Replacements in a nanobody modelled against a winged helix-turn-helix domain

A tryptophan on a strand near the C-terminus is the only aromatic residue at this binding site, which also takes in helices, loops and the N-terminus. The target is a winged helix-turn-helix domain-containing protein from Gammaproteobacteria, possibly represented by just one domain, and the binder is a 113-residue nanobody. All structures are computed, and every effect on binding is judged from a prediction of the interface, not from a measurement.

Target sequence: MVEQYWVGDFFVDLSRNQISHQGECQTLAPKALAVLTCLAQNQGKVISLDTLLDTVWPDTVVSPNTLQRSIAQLRKALGDDGKVQGYIQTHAKKGYSLECEVRWGSKRAS

Starting nanobody sequence: QVQLQESGGGLVQPGGSLRLSCAASGTRIRGGLWGWYRQAPGKERELVASILFRDNTHYAESVEGRFTISRDNVKNTLYLQMNSLKPEDTAMYYCRDYVNDSWGQGTQVTVSS

Here is the predicted structure of the unmutated complex.
């Protein structure tokens, strides 16, 4: 079922607002997980700031800081320490991309 | 404040069809991630169908080919078209807004001869 998917070794469960890795779970804001889901649906593609804002916050005026906070929460949850290229990449003046294999559903494919 | 109201359930014979509706207020259908769940007596609530951004849809194996999830952004309503209904589809059906973590109150579907 698509309410669950894998980003690399991280398990995302939209029904519980959780990301899990190696038995540890973190609860994230639902809007942050919506941002991750948008990036996952477009794995490998650069999605503009305006597109992300319109997709996740339609009919609402929000600042770029709102999106930046969601990205920061996601990076922390995905183990991105900022020293090495993480799963979510910033493309200056363009947007964000998810540079990781995405597998939809609860089963790990091998 | 998000409110979800399901309707369209009822009693139907095997092989029949029903269309469920979930009217949303306080949120926009277009901007959300949505699912239909069902719960039969004595069973756990299970995901039946989901719809992601850009109308990417996904279905439980038990209903694939028979059920269709869709949305109407103008009417702000989520739908579940259920065809070729079977007795095992008998359950209370719920819509869910994942982004706002909200559920409807449910609508009963009963399939019996």
């Amino acid at each position: 079922m698509v309410e669950q998917y894998w980003v690399g070794d991280f398990f995302v469960d939209l029904s519980r607002n959780q990301i899990s890795h190696q038995g540890e779970c973190q609860t994230l804001a639902p809007k942050a997980l919506a941002v991750l889901t948008c990036l996952a649906q477009n794995q490998g593609k650069v999605i503009s700031l305006d597109t992300l804002l319109d997709t996740v916050w339609p009919d609402t005026v929000v600042s770029p800081n709102t999106l930046q906070r969601s990205i920061a929460q996601l990076r922390k949850a995905l183990g991105d320490d900022g020293k090495v290229q993480g799963y979510i990449q910033t493309h200056a003046k363009k947007g964000y991309s998810l540079e990781c294999e995405v597998r939809w559903g609860s089963k790990r494919a091998s | 404040q998000v409110q979800l109201q399901e309707s369209g359930g009822g009693l139907v014979q095997p092989g029949g069809s029903l269309r469920l509706s979930c009217a949303a207020s306080g949120t926009r259908i277009r901007g959300g991630l949505w699912g239909w769940y069902r719960q039969a007596p004595g069973k756990e609530r299970e995901l039946v169908a989901s719809i992601l951004f850009r109308d990417n849809t996904h279905y439980a194996e038990s209903v694939e080919g028979r059920f269709t999830i869709s949305r109407d952004n103008v009417k702000n309503t989520l739908y579940l078209q259920m065809n070729s209904l079977k007795p095992e589809d008998t359950a209370m059906y719920y819509c869910r807004d994942y982004v706002n973590d909200s559920w409807g109150q449910g609508t009963q579907v009963t399939v019996s001869s």

Both chains are numbered sequentially, with no antibody scheme. At the start, the binder's CDR1 forms salt bridges with target D54 and D59, its CDR2 lies against the A34 to Q41 helix and W104, and its CDR3 and framework hydrogen-bond to target E3. Each mutant carries two binder replacements and is compared with the parent, the best design up to that point.

The first mutant is R30K/S50K. Binder R30, in CDR1, forms the salt bridges with target D54 and D59, while S50, in CDR2, only grazes target V2 and E3. Predicted affinity decreases sharply, and no reliable complex emerges. Lysine preserves the charge at position 30, but at position 50 it may be too long for the space beside the target's N-terminus.

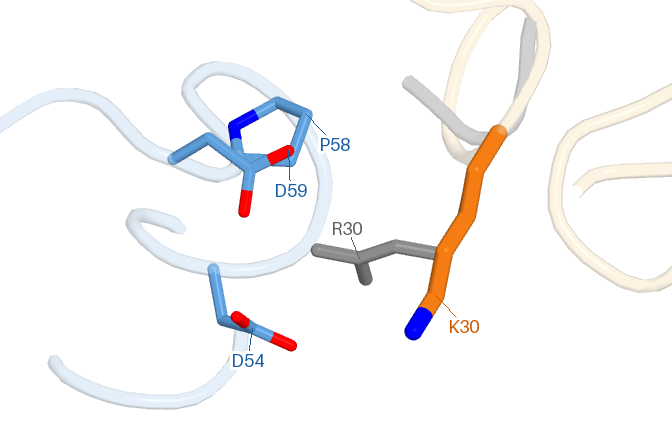
R30K is overlaid on the parent's pose near target D54, P58 and D59, with the old side chain gray, the new one orange and target residues blue. Here and below, any dashes link polar atoms that lie close in one sampled model; the discussion ignores those that don't recur across predictions.

S50D/F53K changes the same serine together with CDR2's F53, which rests against target A34, C38, Q41 and T55 and makes a backbone hydrogen bond to Q41. The pair is expected to hurt badly, and the binder's placement becomes uncertain. Plausibly, aspartate is repelled by target E3, or lysine is costly to bury on an uncharged helical surface.

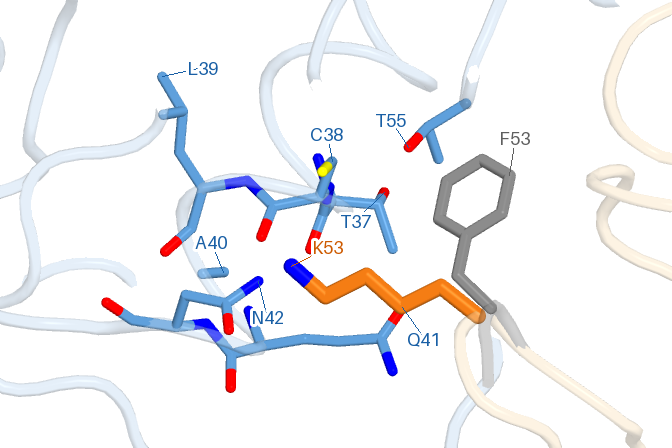
F53K is overlaid on the parent's pose near target C38, Q41 and T55.

F53Y/H58Y adds a hydroxyl to that phenyl ring and replaces the CDR2 histidine that touches target V2. A large decrease in predicted affinity follows, with no dependable binding geometry. The hydroxyl may lack room or a partner, although the bigger ring at binder position 58 could equally be responsible.

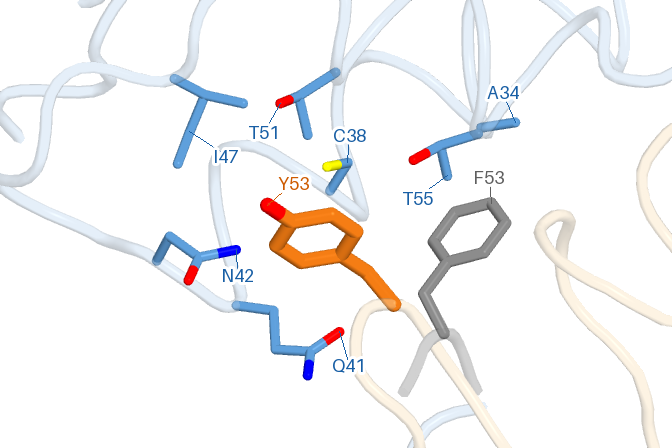
F53Y is shown with target A34, C38, Q41 and T55.

In L52I/F53L, the phenylalanine changes along with its neighbor L52, which contacts target V2, Q41 and W104. Predicted affinity decreases greatly, and the model cannot settle on a pose. Both positions remain hydrophobic, so the result suggests that shape matters here as well as nonpolar character.

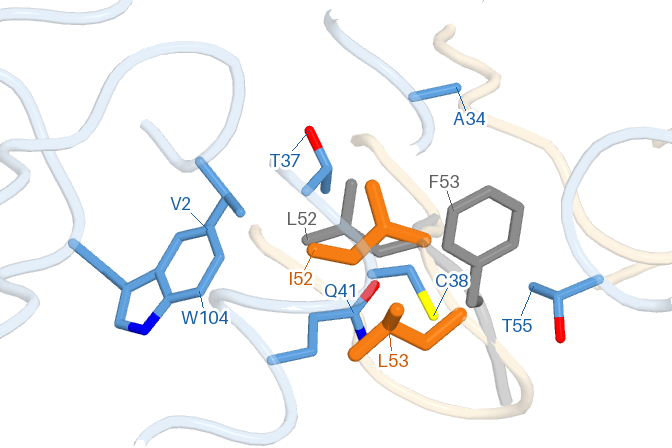
L52I/F53L is overlaid on the parent's pose near target V2, C38, Q41 and W104.

L52W/Y59M puts tryptophan in place of that leucine and methionine in place of a CDR2 tyrosine that brushes target M1. This is expected to hurt considerably, and no convincing complex forms. An indole may not fit beside target W104, or the lost tyrosine may have supported the nanobody's own fold.

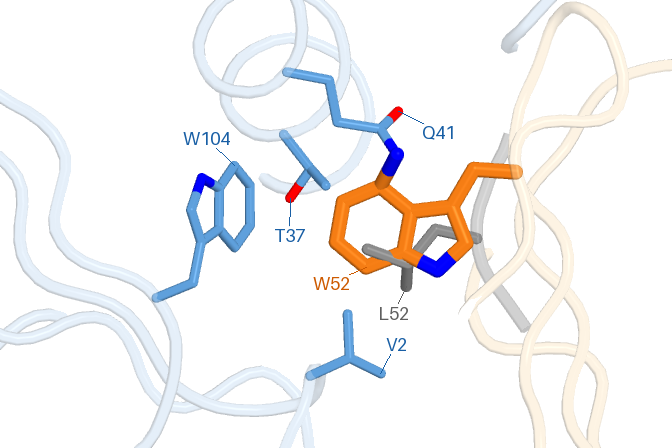
L52W is shown with target V2, T37, Q41 and W104.

R28E/S50T reverses the charge of a CDR1 arginine that forms a salt bridge with target D59, and adds a methyl group to the serine near target V2 and E3. Predicted affinity increases, and this mutant becomes the parent. Binder T50 now sits against target V2 and hydrogen-bonds to its backbone, while E28 lies along target P58 and D59. Binder R30 gains a hydrogen bond to the backbone of target P58, and L52 loses touch with V2. A small, neutral threonine seems to suit the N-terminus, though the credit cannot be divided between the replacements. The salt bridge from position 28 to D59 appears dispensable.

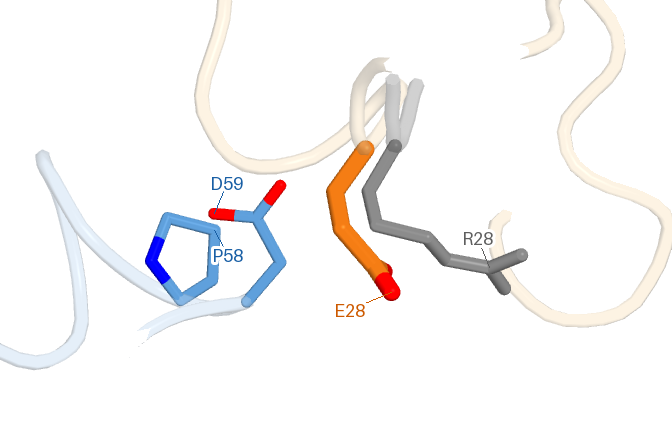
R28E is shown with target P58 and D59.

R30Y/L52F places aromatic rings where the binder's arginine meets target P58 and its leucine meets target Q41 and W104. The mutant shows a steep decrease in predicted affinity and has no trustworthy pose. Phenylalanine, like isoleucine and tryptophan, may fit the leucine's space poorly, but the tyrosine's effect cannot be separated out.

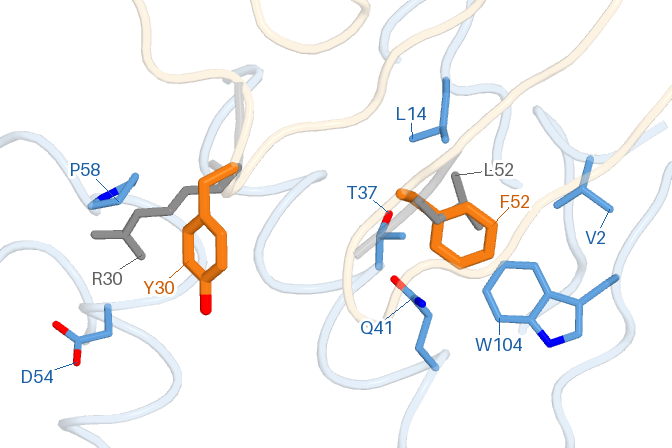
R30Y/L52F is overlaid on the parent's pose near target Q41, D54, P58 and W104.

L52I/R96H changes the same leucine and CDR3's R96, which lies against target S15 and hydrogen-bonds to its backbone. These replacements are expected to hurt severely, leaving the binding mode unresolved. Histidine is probably too short to reproduce the arginine's bond, and isoleucine's branch near the backbone may disturb the fit at position 52.

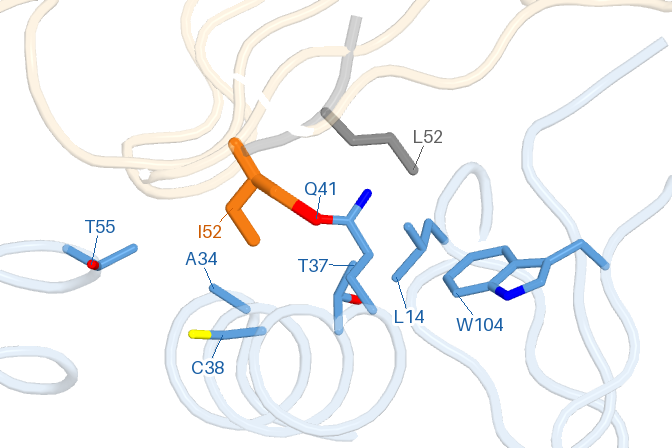
L52I is shown with target T37, Q41 and W104.

G31R/Y59M replaces a CDR1 glycine that skims target K31, T55, V56 and P58, along with the tyrosine near target M1. Predicted affinity decreases by a wide margin, although the complex can still be modelled. Binder R31 lies against target D54 and P58, and M59 makes no consistent contact. Elsewhere, binder E28 gains a backbone hydrogen bond to target D59 and L52 regains V2, but R30 loses target P58 and L33 loses L14. The added bulk may shift CDR1, though this exchange of contacts does not clearly explain so large a decrease.

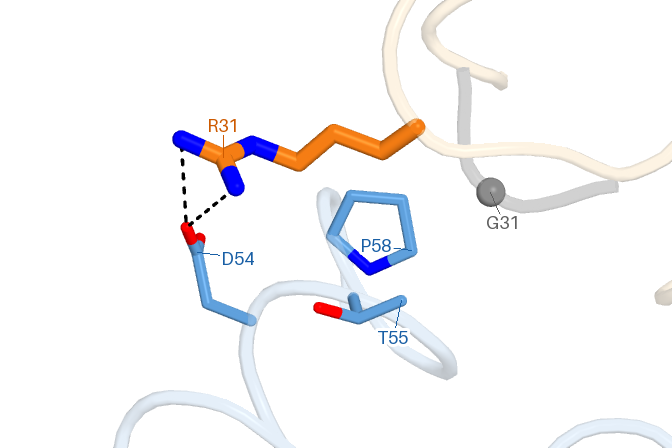
G31R is shown with target D54, T55 and P58.

L33I/R54D alters a CDR1 leucine that touches target L14 and T37, and a CDR2 arginine that scarcely reaches target N42. The combination is expected to hurt a great deal, and the binder's position is poorly defined. Isoleucine may fill the leucine's space badly, or a short, charged aspartate may be ill suited to the neutral surface at N42.

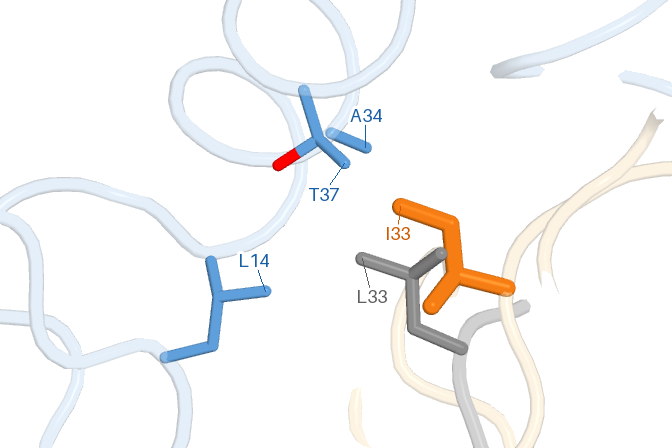
L33I is shown with target L14, A34 and T37.

T50A/F53Y trims the binder threonine bonded to the backbone of target V2 and again adds a hydroxyl to the ring against target A34, C38, Q41 and T55. Predicted affinity decreases drastically, with no credible pose. Alanine offers no side-chain hydrogen bond, and tyrosine has now fared poorly with two different partners, hinting that this surface prefers a plain phenyl ring.

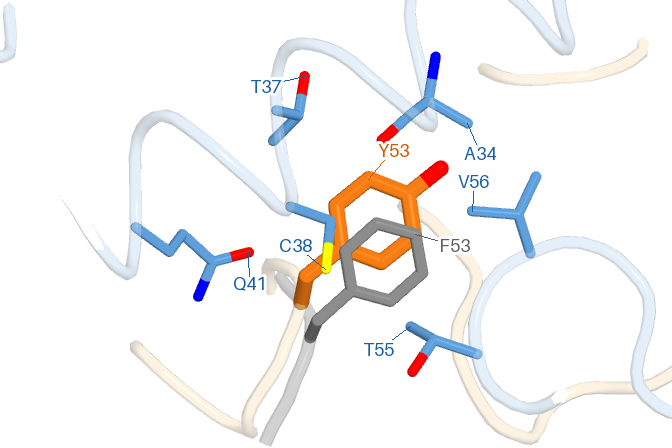
F53Y is overlaid on the parent's pose near target A34, C38, Q41 and T55.

L33F/Y98R enlarges the leucine next to target L14 and T37 and replaces CDR3's Y98, which hydrogen-bonds to target E3 and touches E3, L14 and S15. The pair is expected to hurt heavily, and the chains find no well-defined arrangement. Arginine could in principle pair with E3, but it may not substitute for the ring against L14, and phenylalanine may crowd position 33.

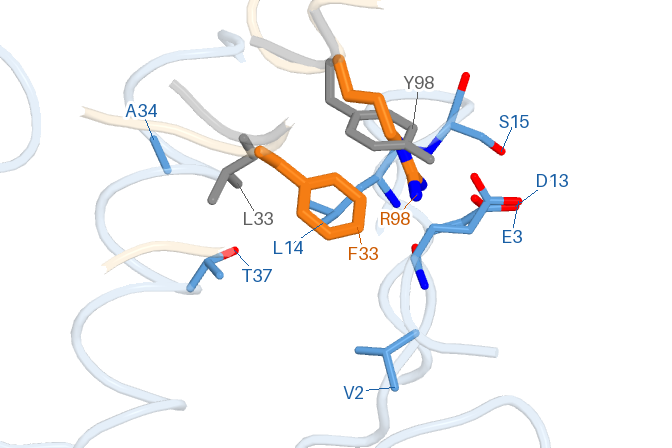
L33F/Y98R is overlaid on the parent's pose near target E3, L14, S15 and T37.

Y59I/V99Y exchanges the tyrosine beside target M1 and a CDR3 valine that rests on target K31. Predicted affinity decreases markedly, and the modelled complex is unreliable. Tyrosine may be too large against the helix at K31. Alternatively, the loss of binder Y59, shared with the two Y59M mutants, may matter more than its light contact suggests.

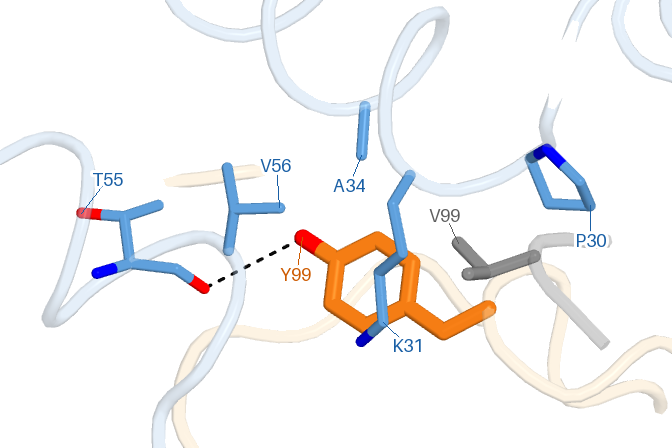
V99Y is shown with target P30, K31 and A34.

F53W/N56E enlarges the ring lying on target A34, C38, Q41 and T55 and replaces a CDR2 asparagine in marginal contact with Q41. This mutant is expected to hurt binding greatly, and its placement is doubtful. Tryptophan may overfill the space that phenylalanine occupies, though the added negative charge could also contribute.

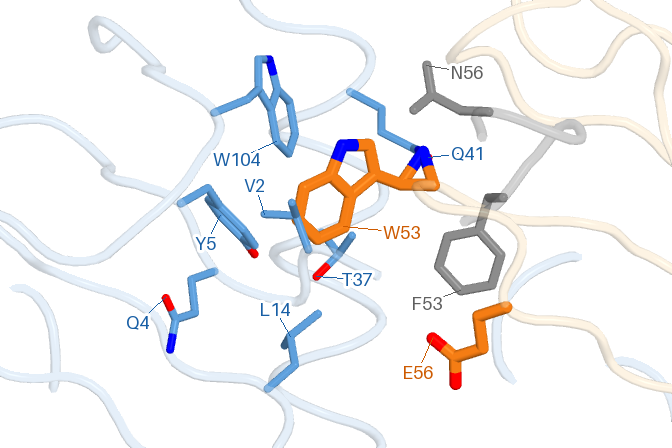
F53W/N56E is shown with target V2, T37, Q41 and W104.

R96Y/Y98E changes the CDR3 residues that hydrogen-bond to the backbone of target S15 and to target E3, respectively. A large decrease in predicted affinity results, without a dependable pose. Both bonds are probably lost, and the glutamate would bring a like charge close to E3.

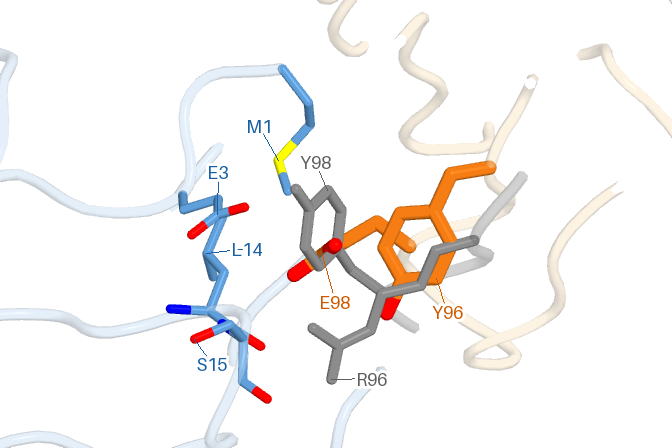
R96Y/Y98E is shown with target M1, E3, L14 and S15.

R30P/R54Y replaces the binder arginine bonded to the backbone of target P58 and the one that just reaches target N42. The pair is expected to help, and this mutant becomes the parent. Binder Y54 lies against target Q41 and N42 and hydrogen-bonds to N42, whereas the new proline only grazes target P58. Binder I29 now meets that P58, and L33 and V99 both gain target A34, while E28 leaves target P58 and D59 and L33 leaves L14. Tyrosine probably suits the two amides by offering both a flat face and a polar group. Proline may shape CDR1 in a way lysine and tyrosine cannot, but neither replacement is tested alone.

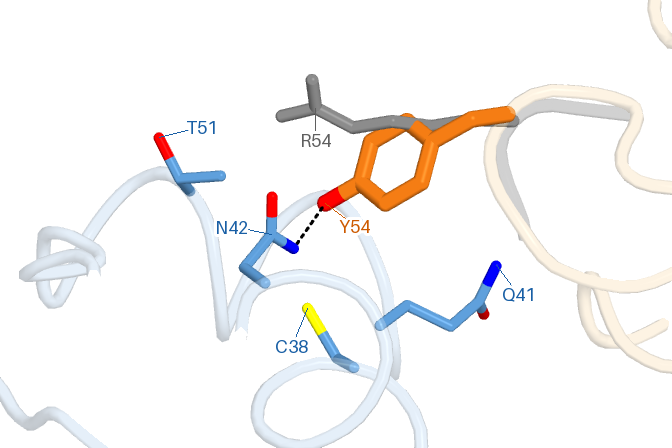
R54Y is shown with target C38, Q41, N42 and T51.

F53K/R96L replaces the phenylalanine, which now touches target T37 as well as A34, C38, Q41 and T55, and the arginine bonded to target S15. Predicted affinity decreases sharply, and no reliable complex is found. Lysine likely buries a charge against the helix, and leucine has no polar group to offer the S15 backbone.

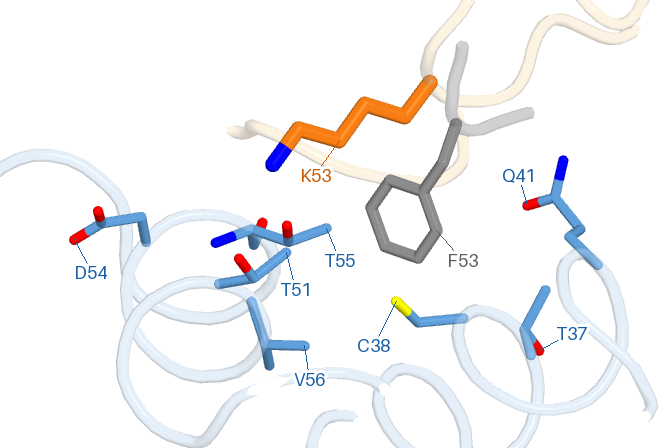
F53K is overlaid on the parent's pose near target T37, C38, Q41 and T55.

The best design overall carries R28E/R30P/S50T/R54Y. Its predicted affinity is far higher than that of the starting nanobody, and its interface is modelled with confidence.

Final nanobody sequence: QVQLQESGGGLVQPGGSLRLSCAASGTEIPGGLWGWYRQAPGKERELVATILFYDNTHYAESVEGRFTISRDNVKNTLYLQMNSLKPEDTAMYYCRDYVNDSWGQGTQVTVSS

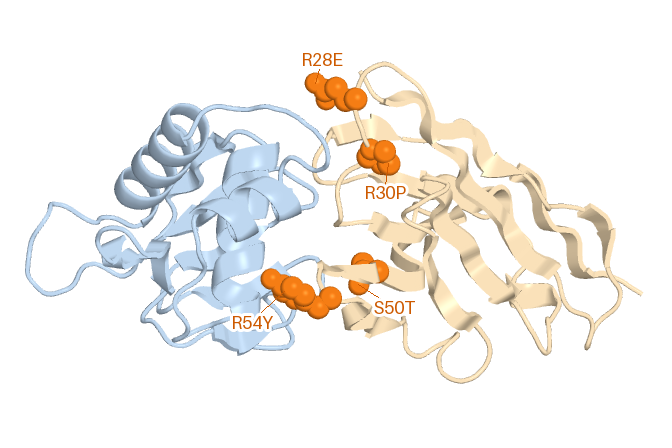
The final complex is shown with the target pale blue, the binder pale orange and the side chains that differ from the start as orange spheres.

The predictions favor a closely fitted hydrophobic center: binder F53 against target A34, T37, C38, Q41 and T55, L52 against V2, Q41 and W104, and L33 and V99 beside A34. Around it, they favor hydrogen bonds from binder Y37 and Y98 to target E3, from R96 to the S15 backbone, and from Y54 to N42. A small, neutral residue such as threonine appears to suit position 50, although its contact with target V2 is not evident in the final complex. CDR1 does not appear to need its original salt bridges: with proline at position 30, binder I29 lies on target P58 and D59, and E28 pairs with target K31.

The predictions disfavor reshaping binder L33, L52 or F53, even conservatively, and replacing R96, Y98 or Y59. They also argue against charge at positions 50 and 53 and added bulk at 31 and 99. Because every replacement comes with a partner, these preferences are inferred from pairs, and they are best supported at positions 52 and 53, where varied substitutes all accompany large decreases in predicted affinity.